A nanobody against a bacterial Rieske domain-containing protein

The target is a bacterial Rieske domain-containing protein, or one domain of it: MATPTTITGEHSLQRLTAAADRLDGVRRRDLSQGDWVLVTTKNSLYVICALGNDLYQVSGGYFDRKGLSPATTTINGCTWGGTAIKVDIVAGPGLFLEFGNRVLTTRIQNVRVLRAGQSLPH

The starting nanobody, numbered sequentially along its chain, is: EVQLVESGGGVVQPGRSLRLSCAASGFTVSSYLMSWVRQAPGKGLEWIGDIVFPGITFYNPSLKSLVTISRDDSTNTLYLQMNSLRAEDTAIYYCAKMSLANLFEPDLWGKGTLVTVSS

Predicted starting complex, target first:
């Protein structure tokens, strides 16, 4: 029985799935309560759920290593590595995400938004 | 050794249910985005759904009412429950692990398990 192999031409999971929300960056206002944001760094996967009222449930990375997952926190925003923070960006490739407890991720590699299908604005 | 092994496939009559398993070794499934994908004869790959910690699932909308994905972290195993099977559900079913570098591309596939829906 053959295993799946790389499909020639335009192949990626986007061609294999119906629900890929690939974004170059996720703004705070682009998230609805119940939306999930998956954020990867070189060595970690963070799983973030928007809870509404600027609160997030976070698991993975630092929080797993400290036995804190799942944790409820705010997200301060993202930085390019200097002192300025982009408060409107929850996550973006190439950026560093700062959580409300002042924990900073290493450089973000990839971001994927997963919709629960019943998101309403607050 | 890092691998995914699917099992539970076979011949089943239309209208019946079937549960597939995907046993992972060499890594912890709860640390990654995991997917079920199928390939019907002569067709391309079709995404079934994803699961991520703490058990949140997302499904192909056309299959959402027919399938349920779950995970048992104590056995490092994924499951795919399929209900009301039809002939068009005949396919090889694969589990896959997404890479951290690209959440849209698997970096590990299982060998697949064949499901044949036939009277």
């Amino acid at each position: 029985m053959a295993t799946p192999t790389t499909i020639t031409g335009e192949h990626s999971l986007q061609r294999l799935t119906a629900a890929a929300d690939r974004l170059d960056g996720v703004r705070r206002r682009d998230l609805s309560q119940g939306d999930w944001v998956l954020v990867t760094t070189k060595n970690s996967l963070y799983v973030i759920c928007a809870l509404g009222n600027d609160l997030y449930q976070v698991s993975g990375g630092y929080f797993d290593r400290k036995g804190l997952s799942p944790a409820t926190t705010t997200i301060n925003g993202c930085t390019w590595g200097g002192t300025a923070i982009k408060v409107d960006i929850v996550a973006g490739p190439g950026l560093f995400l700062e959580f409300g407890n002042r924990v900073l991720t290493t450089r973000i590699q990839n971001v994927r938004v997963l919709r629960a299908g019943q998101s309403l604005p607050h | 050794e890092v691998q995914l092994v699917e099992s539970g496939g076979g011949v089943v009559q239309p209208g019946r249910s079937l549960r597939l398993s995907c046993a992972a070794s060499g890594f912890t499934v709860s640390s990654y985005l995991m997917s079920w994908v199928r390939q019907a004869p002569g067709k391309g790959l079709e995404w079934i759904g994803d699961i991520v910690f703490p058990g949140i699932t997302f499904y192909n909308p056309s299959l959402k009412s027919l399938v349920t994905i779950s995970r048992d972290d104590s056995t490092n195993t994924l499951y795919l429950q399929m209900n009301s099977l039809r002939a068009e559900d005949t396919a090889i079913y694969y589990c896959a692990k997404m890479s951290l570098a690209n959440l849209f591309e698997p970096d590990l596939w299982g060998k697949g398990t064949l499901v044949t829906v036939s009277s």

Every structure and every effect on binding described here comes from computation, not experiment.

The first round makes the swap P54M in the nanobody's CDR2 loop, where proline has no consistent contact with the target. What P54M does is reduce predicted binding, and the starting design remains the incumbent. The variant cannot be placed reliably on the target. Proline restricts the backbone, so it may help by shaping the loop.

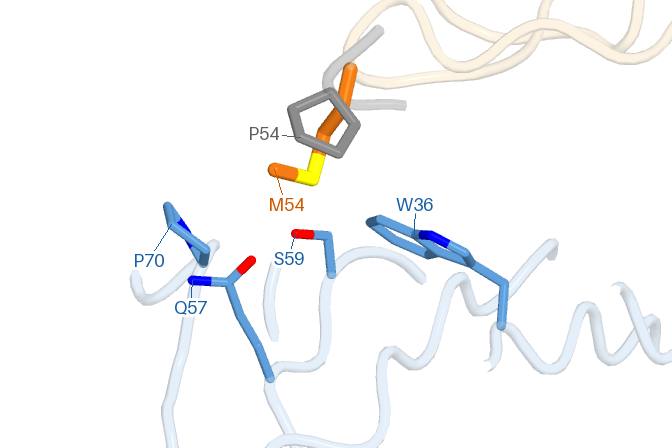
The P54M swap near target W36, Q57, S59 and P70, with the old side chain in gray, the new one in orange and target residues in blue. In every panel, a dashed line is a polar contact in that particular model; some don't hold up in repeat predictions, and the text doesn't count them.

The next round tries F58I, also in CDR2, where phenylalanine rests against target W36 and L114. In this variant the modelled interaction is weakened, and the swap is dropped. The new contacts are uncertain, but isoleucine, though hydrophobic, probably cannot match the broad face of a ring.

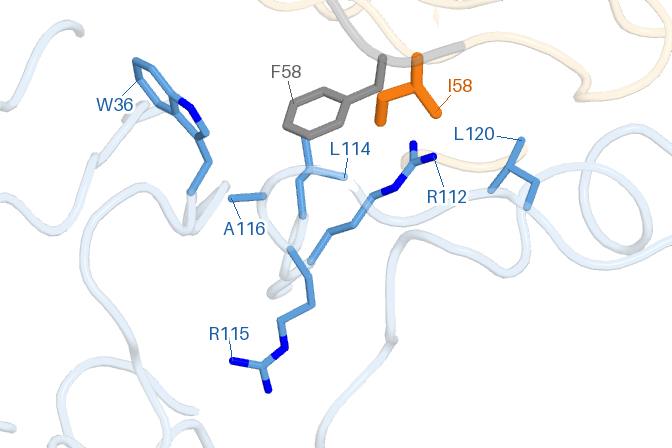
The F58I swap, with target residues including W36, R112 and L114.

In CDR1, L33P replaces a leucine that touches target L38 and R112. The variant should bind less tightly than the incumbent, so leucine stays. No dependable binding geometry emerges. Proline has a shorter reach and may also distort the backbone.

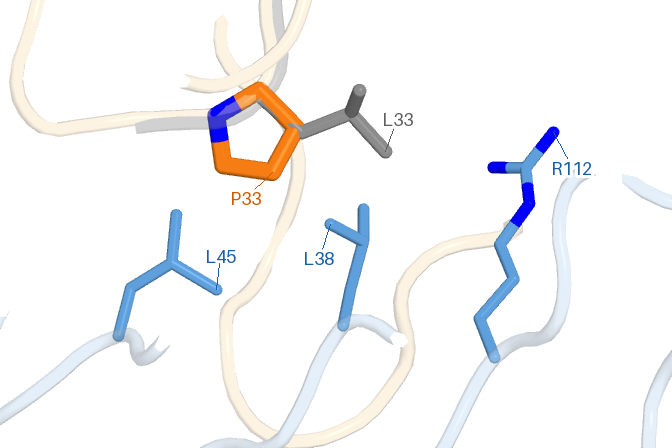
The L33P variant laid onto the incumbent's pose, with target L38, L45 and R112.

In CDR3, L103V shortens a leucine that lies against target L38, T40, N110 and R112 and makes backbone hydrogen bonds to N110 and R112. The predicted effect is to reduce binding, and the swap is set aside. Valine's placement is unresolved, but with one carbon fewer and a branch next to the backbone, it may fit this patch poorly.

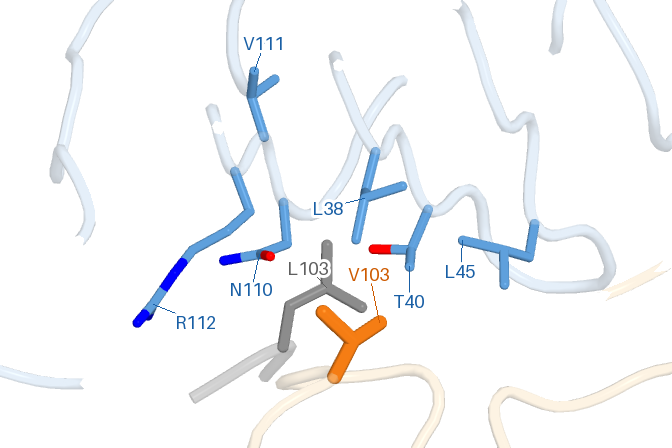
The L103V swap among target L38, T40, L45 and N110 to R112.

The swap S31D puts a negative charge in CDR1, where serine only grazes target L45. The computed interaction is weakened, and serine is retained. The complex is too uncertain to show why, though a carboxylate near a hydrocarbon side chain could lose water without gaining a partner.

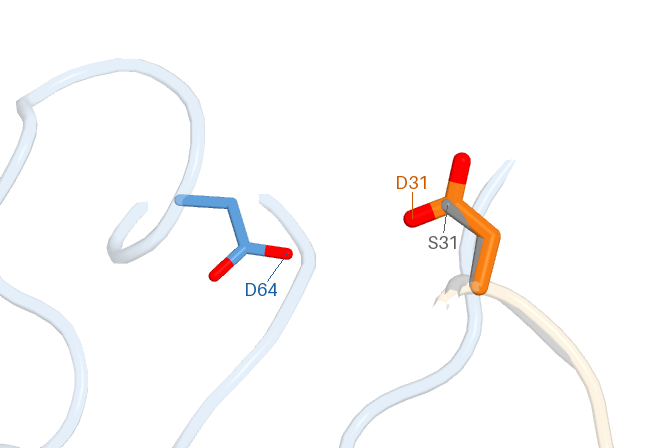
The S31D variant laid onto the incumbent's pose, with target D64.

With F58S, a small polar side chain replaces the CDR2 ring that meets target W36 and L114. This variant is expected to bind less tightly than the incumbent and is not kept. Its contacts cannot be assigned. Taken with F58I, it suggests that this target surface prefers a large aromatic partner.

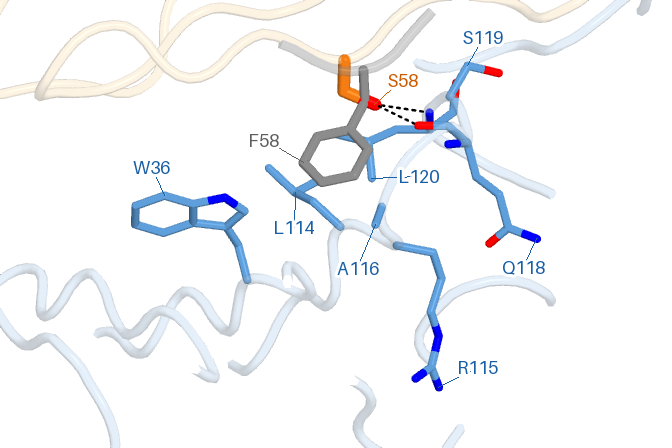
The F58S swap, with target residues including W36, L114 and S119.

The next swap is L100R in CDR3, where leucine touches target T40, N43 and S44 and forms a backbone hydrogen bond to T40. What L100R does is lower predicted affinity, so the incumbent stands. The variant has no well-defined pose. Arginine could hydrogen-bond to this polar stretch, but its length or charge may be hard to accommodate.

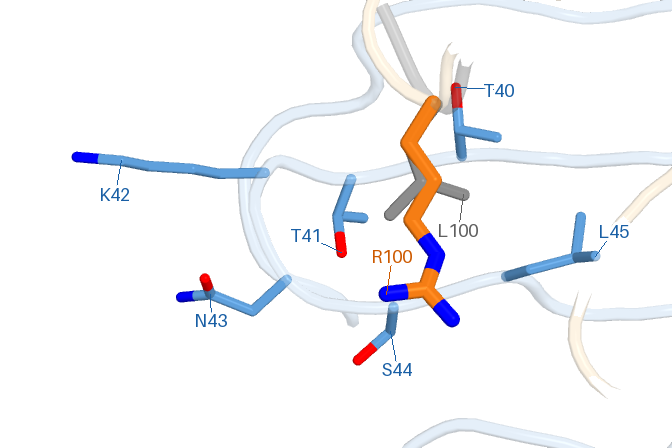
The L100R swap beside target residues T40 to L45.

The swap L33H sets an imidazole ring in place of the CDR1 leucine that contacts target L38 and R112. In this variant the predicted interaction is weakened, and leucine again stays. Histidine's contacts are unclear. Both it and proline plausibly lack the nonpolar shape that fits against target L38.

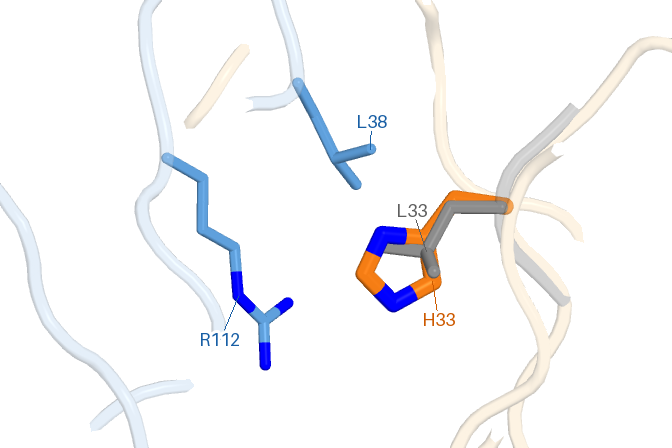
The L33H variant laid onto the incumbent's pose, with target L38 and R112.

In CDR3, M98Y exchanges a methionine with no persistent target contact for tyrosine. The variant should bind more tightly than the incumbent, and it takes over. Y98 makes no persistent contact either, but in CDR2, V52 now reaches target L45 and F53 reaches target D64. The benefit therefore seems indirect, perhaps arising from how the stiffer aromatic side chain supports the binding loops.

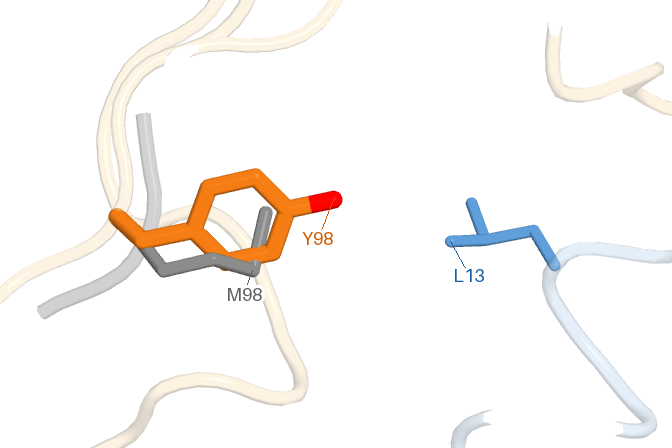
The M98Y swap, with target L13.

The following round applies P54M to the design carrying Y98, in which the CDR2 proline still lacks a regular target partner. Its effect is to cut predicted binding sharply, and it is discarded. No trustworthy pose is available to explain the loss, which again fits a conformational role for proline.

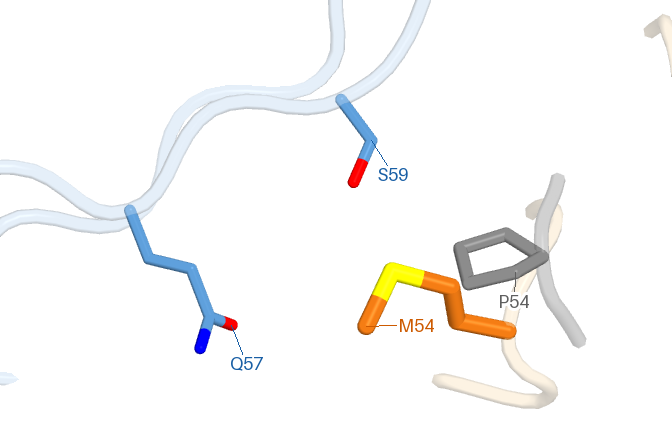
The P54M swap in the Y98 background, with target Q57 and S59.

The swap F104N puts a small amide in CDR3, where the incumbent's phenylalanine leans on target T17 and R112. The modelled interaction is greatly weakened, so phenylalanine remains. Where asparagine would sit is uncertain. An aromatic ring can cover arginine's aliphatic stem or face its charged end, and losing such a surface is a likely cost.

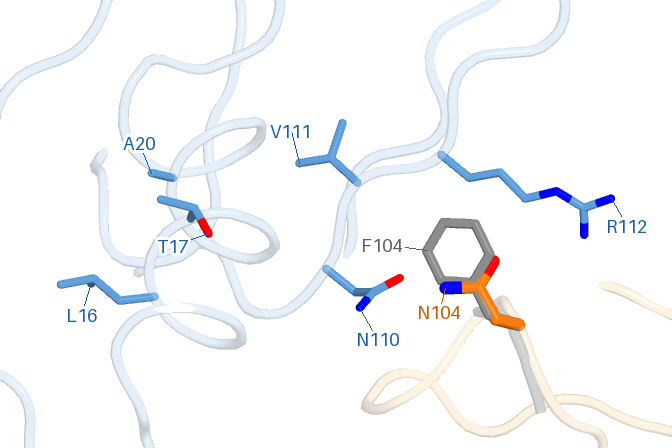
The F104N swap, with target residues including T17, A20 and R112.

With L100H, histidine replaces the CDR3 leucine that lies along target T40, N43 and S44. The variant is predicted to bind more tightly and becomes the incumbent, carrying both Y98 and H100. Histidine keeps the backbone hydrogen bond to target T40 and the packing against T40 and S44. It gives up N43 but adds hydrogen bonds to the target backbone at T41 and K42. A compact ring probably holds its polar atoms at a suitable distance, whereas leucine's side chain has none and arginine's may extend too far.

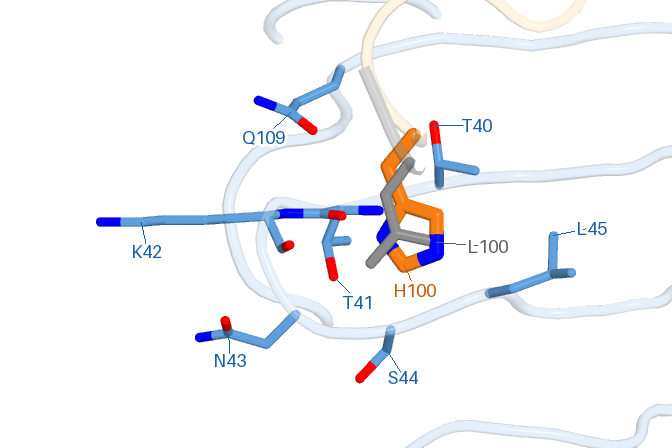
The L100H swap beside target T40 to L45 and Q109.

In this incumbent the CDR2 proline brushes target S59, and the next round makes the swap P54M in that setting. What it does is reduce computed binding by a wide margin, so proline is kept. Methionine's contacts remain undetermined. A loss in each background points more toward loop shape than toward so light a touch.

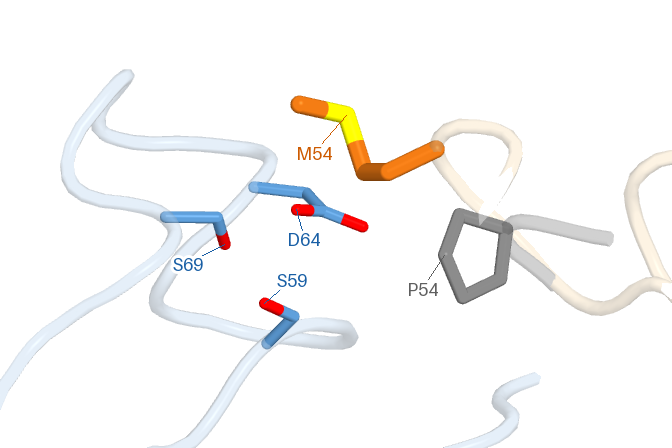
The P54M swap in the Y98 and H100 background, with target S59, D64 and S69.

In CDR3, L103I exchanges leucine for its isomer at a position that now touches target L38, T40, N110, V111 and R112, with backbone hydrogen bonds to N110 and R112. In this variant the predicted interaction is much weakened, and the incumbent holds. Isoleucine cannot be placed with confidence. It matches leucine in size but, like valine, branches next to the backbone, which suggests that shape matters here as well as hydrophobic bulk.

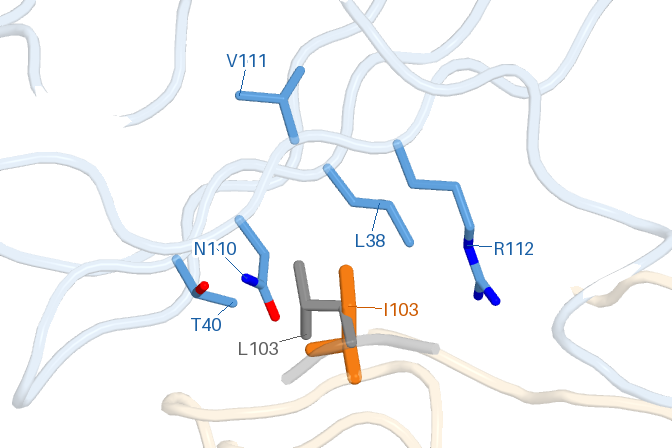
The L103I swap among target L38, T40, N110, V111 and R112.

In CDR2, F53G removes a side chain that presses against target S59 and D64. The variant is expected to bind more tightly than the incumbent, and the swap is carried forward. G53 only skims target V47, but the nanobody's P54 now settles against target S59. The bulky ring may have been a poor match for those polar residues, or glycine's flexibility may let the loop seat more closely.

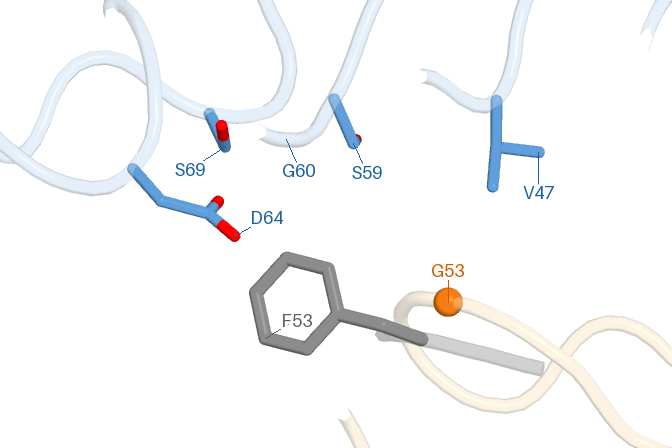
The F53G swap, with target V47, S59, G60, D64 and S69.

The swap E105Q neutralizes a CDR3 glutamate that has no lasting contact with the target. What it does is leave predicted binding about as it was, and the incumbent stays in place. Glutamine likewise finds no steady partner, and the nanobody's F58 loses its contact with target S119 at little apparent cost. The charge at position 105 seems to matter little.

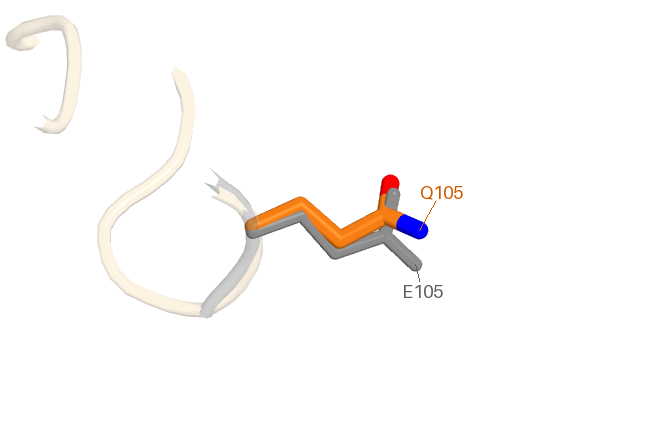
The E105Q swap, with the incumbent laid onto the variant's pose and no target residue near enough to be drawn.

The best design overall combines M98Y, L100H and F53G: EVQLVESGGGVVQPGRSLRLSCAASGFTVSSYLMSWVRQAPGKGLEWIGDIVGPGITFYNPSLKSLVTISRDDSTNTLYLQMNSLRAEDTAIYYCAKYSHANLFEPDLWGKGTLVTVSS

It is predicted to bind far better than the starting nanobody, although confidence in its modelled interface is only moderate.

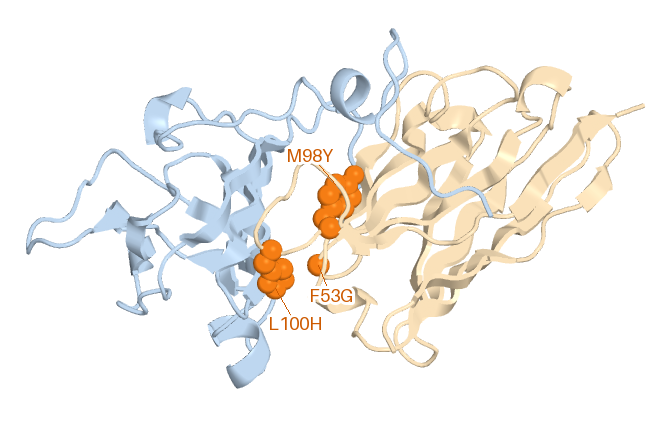
The final complex, with the target in pale blue, the nanobody in pale orange and the side chains that differ from the start as orange spheres.

The predictions favor a binder that covers the target's strands with well-fitted hydrophobic side chains. In CDR3, leucine at 103 lies across target L38, T40 and N110 to R112, secured by backbone hydrogen bonds, and an aromatic ring at 104 meets target A20, R22 and R112. The nanobody's L33 adds packing against target L38, and its F58 supplies a ring for target W36 and L114. Its V52 and I56 extend this surface, though neither is varied here. At the target's polar stretch from T40 to S44, the preferred partner is a compact hydrogen-bonding residue, histidine at 100.

The predictions also favor residues that appear to position the loops: tyrosine at 98, glycine at 53 and proline at 54. They weigh against aspartate at 31, proline or histidine at 33, methionine at 54, arginine at 100, side chains branched next to the backbone at 103, and the loss of either ring at 58 or 104.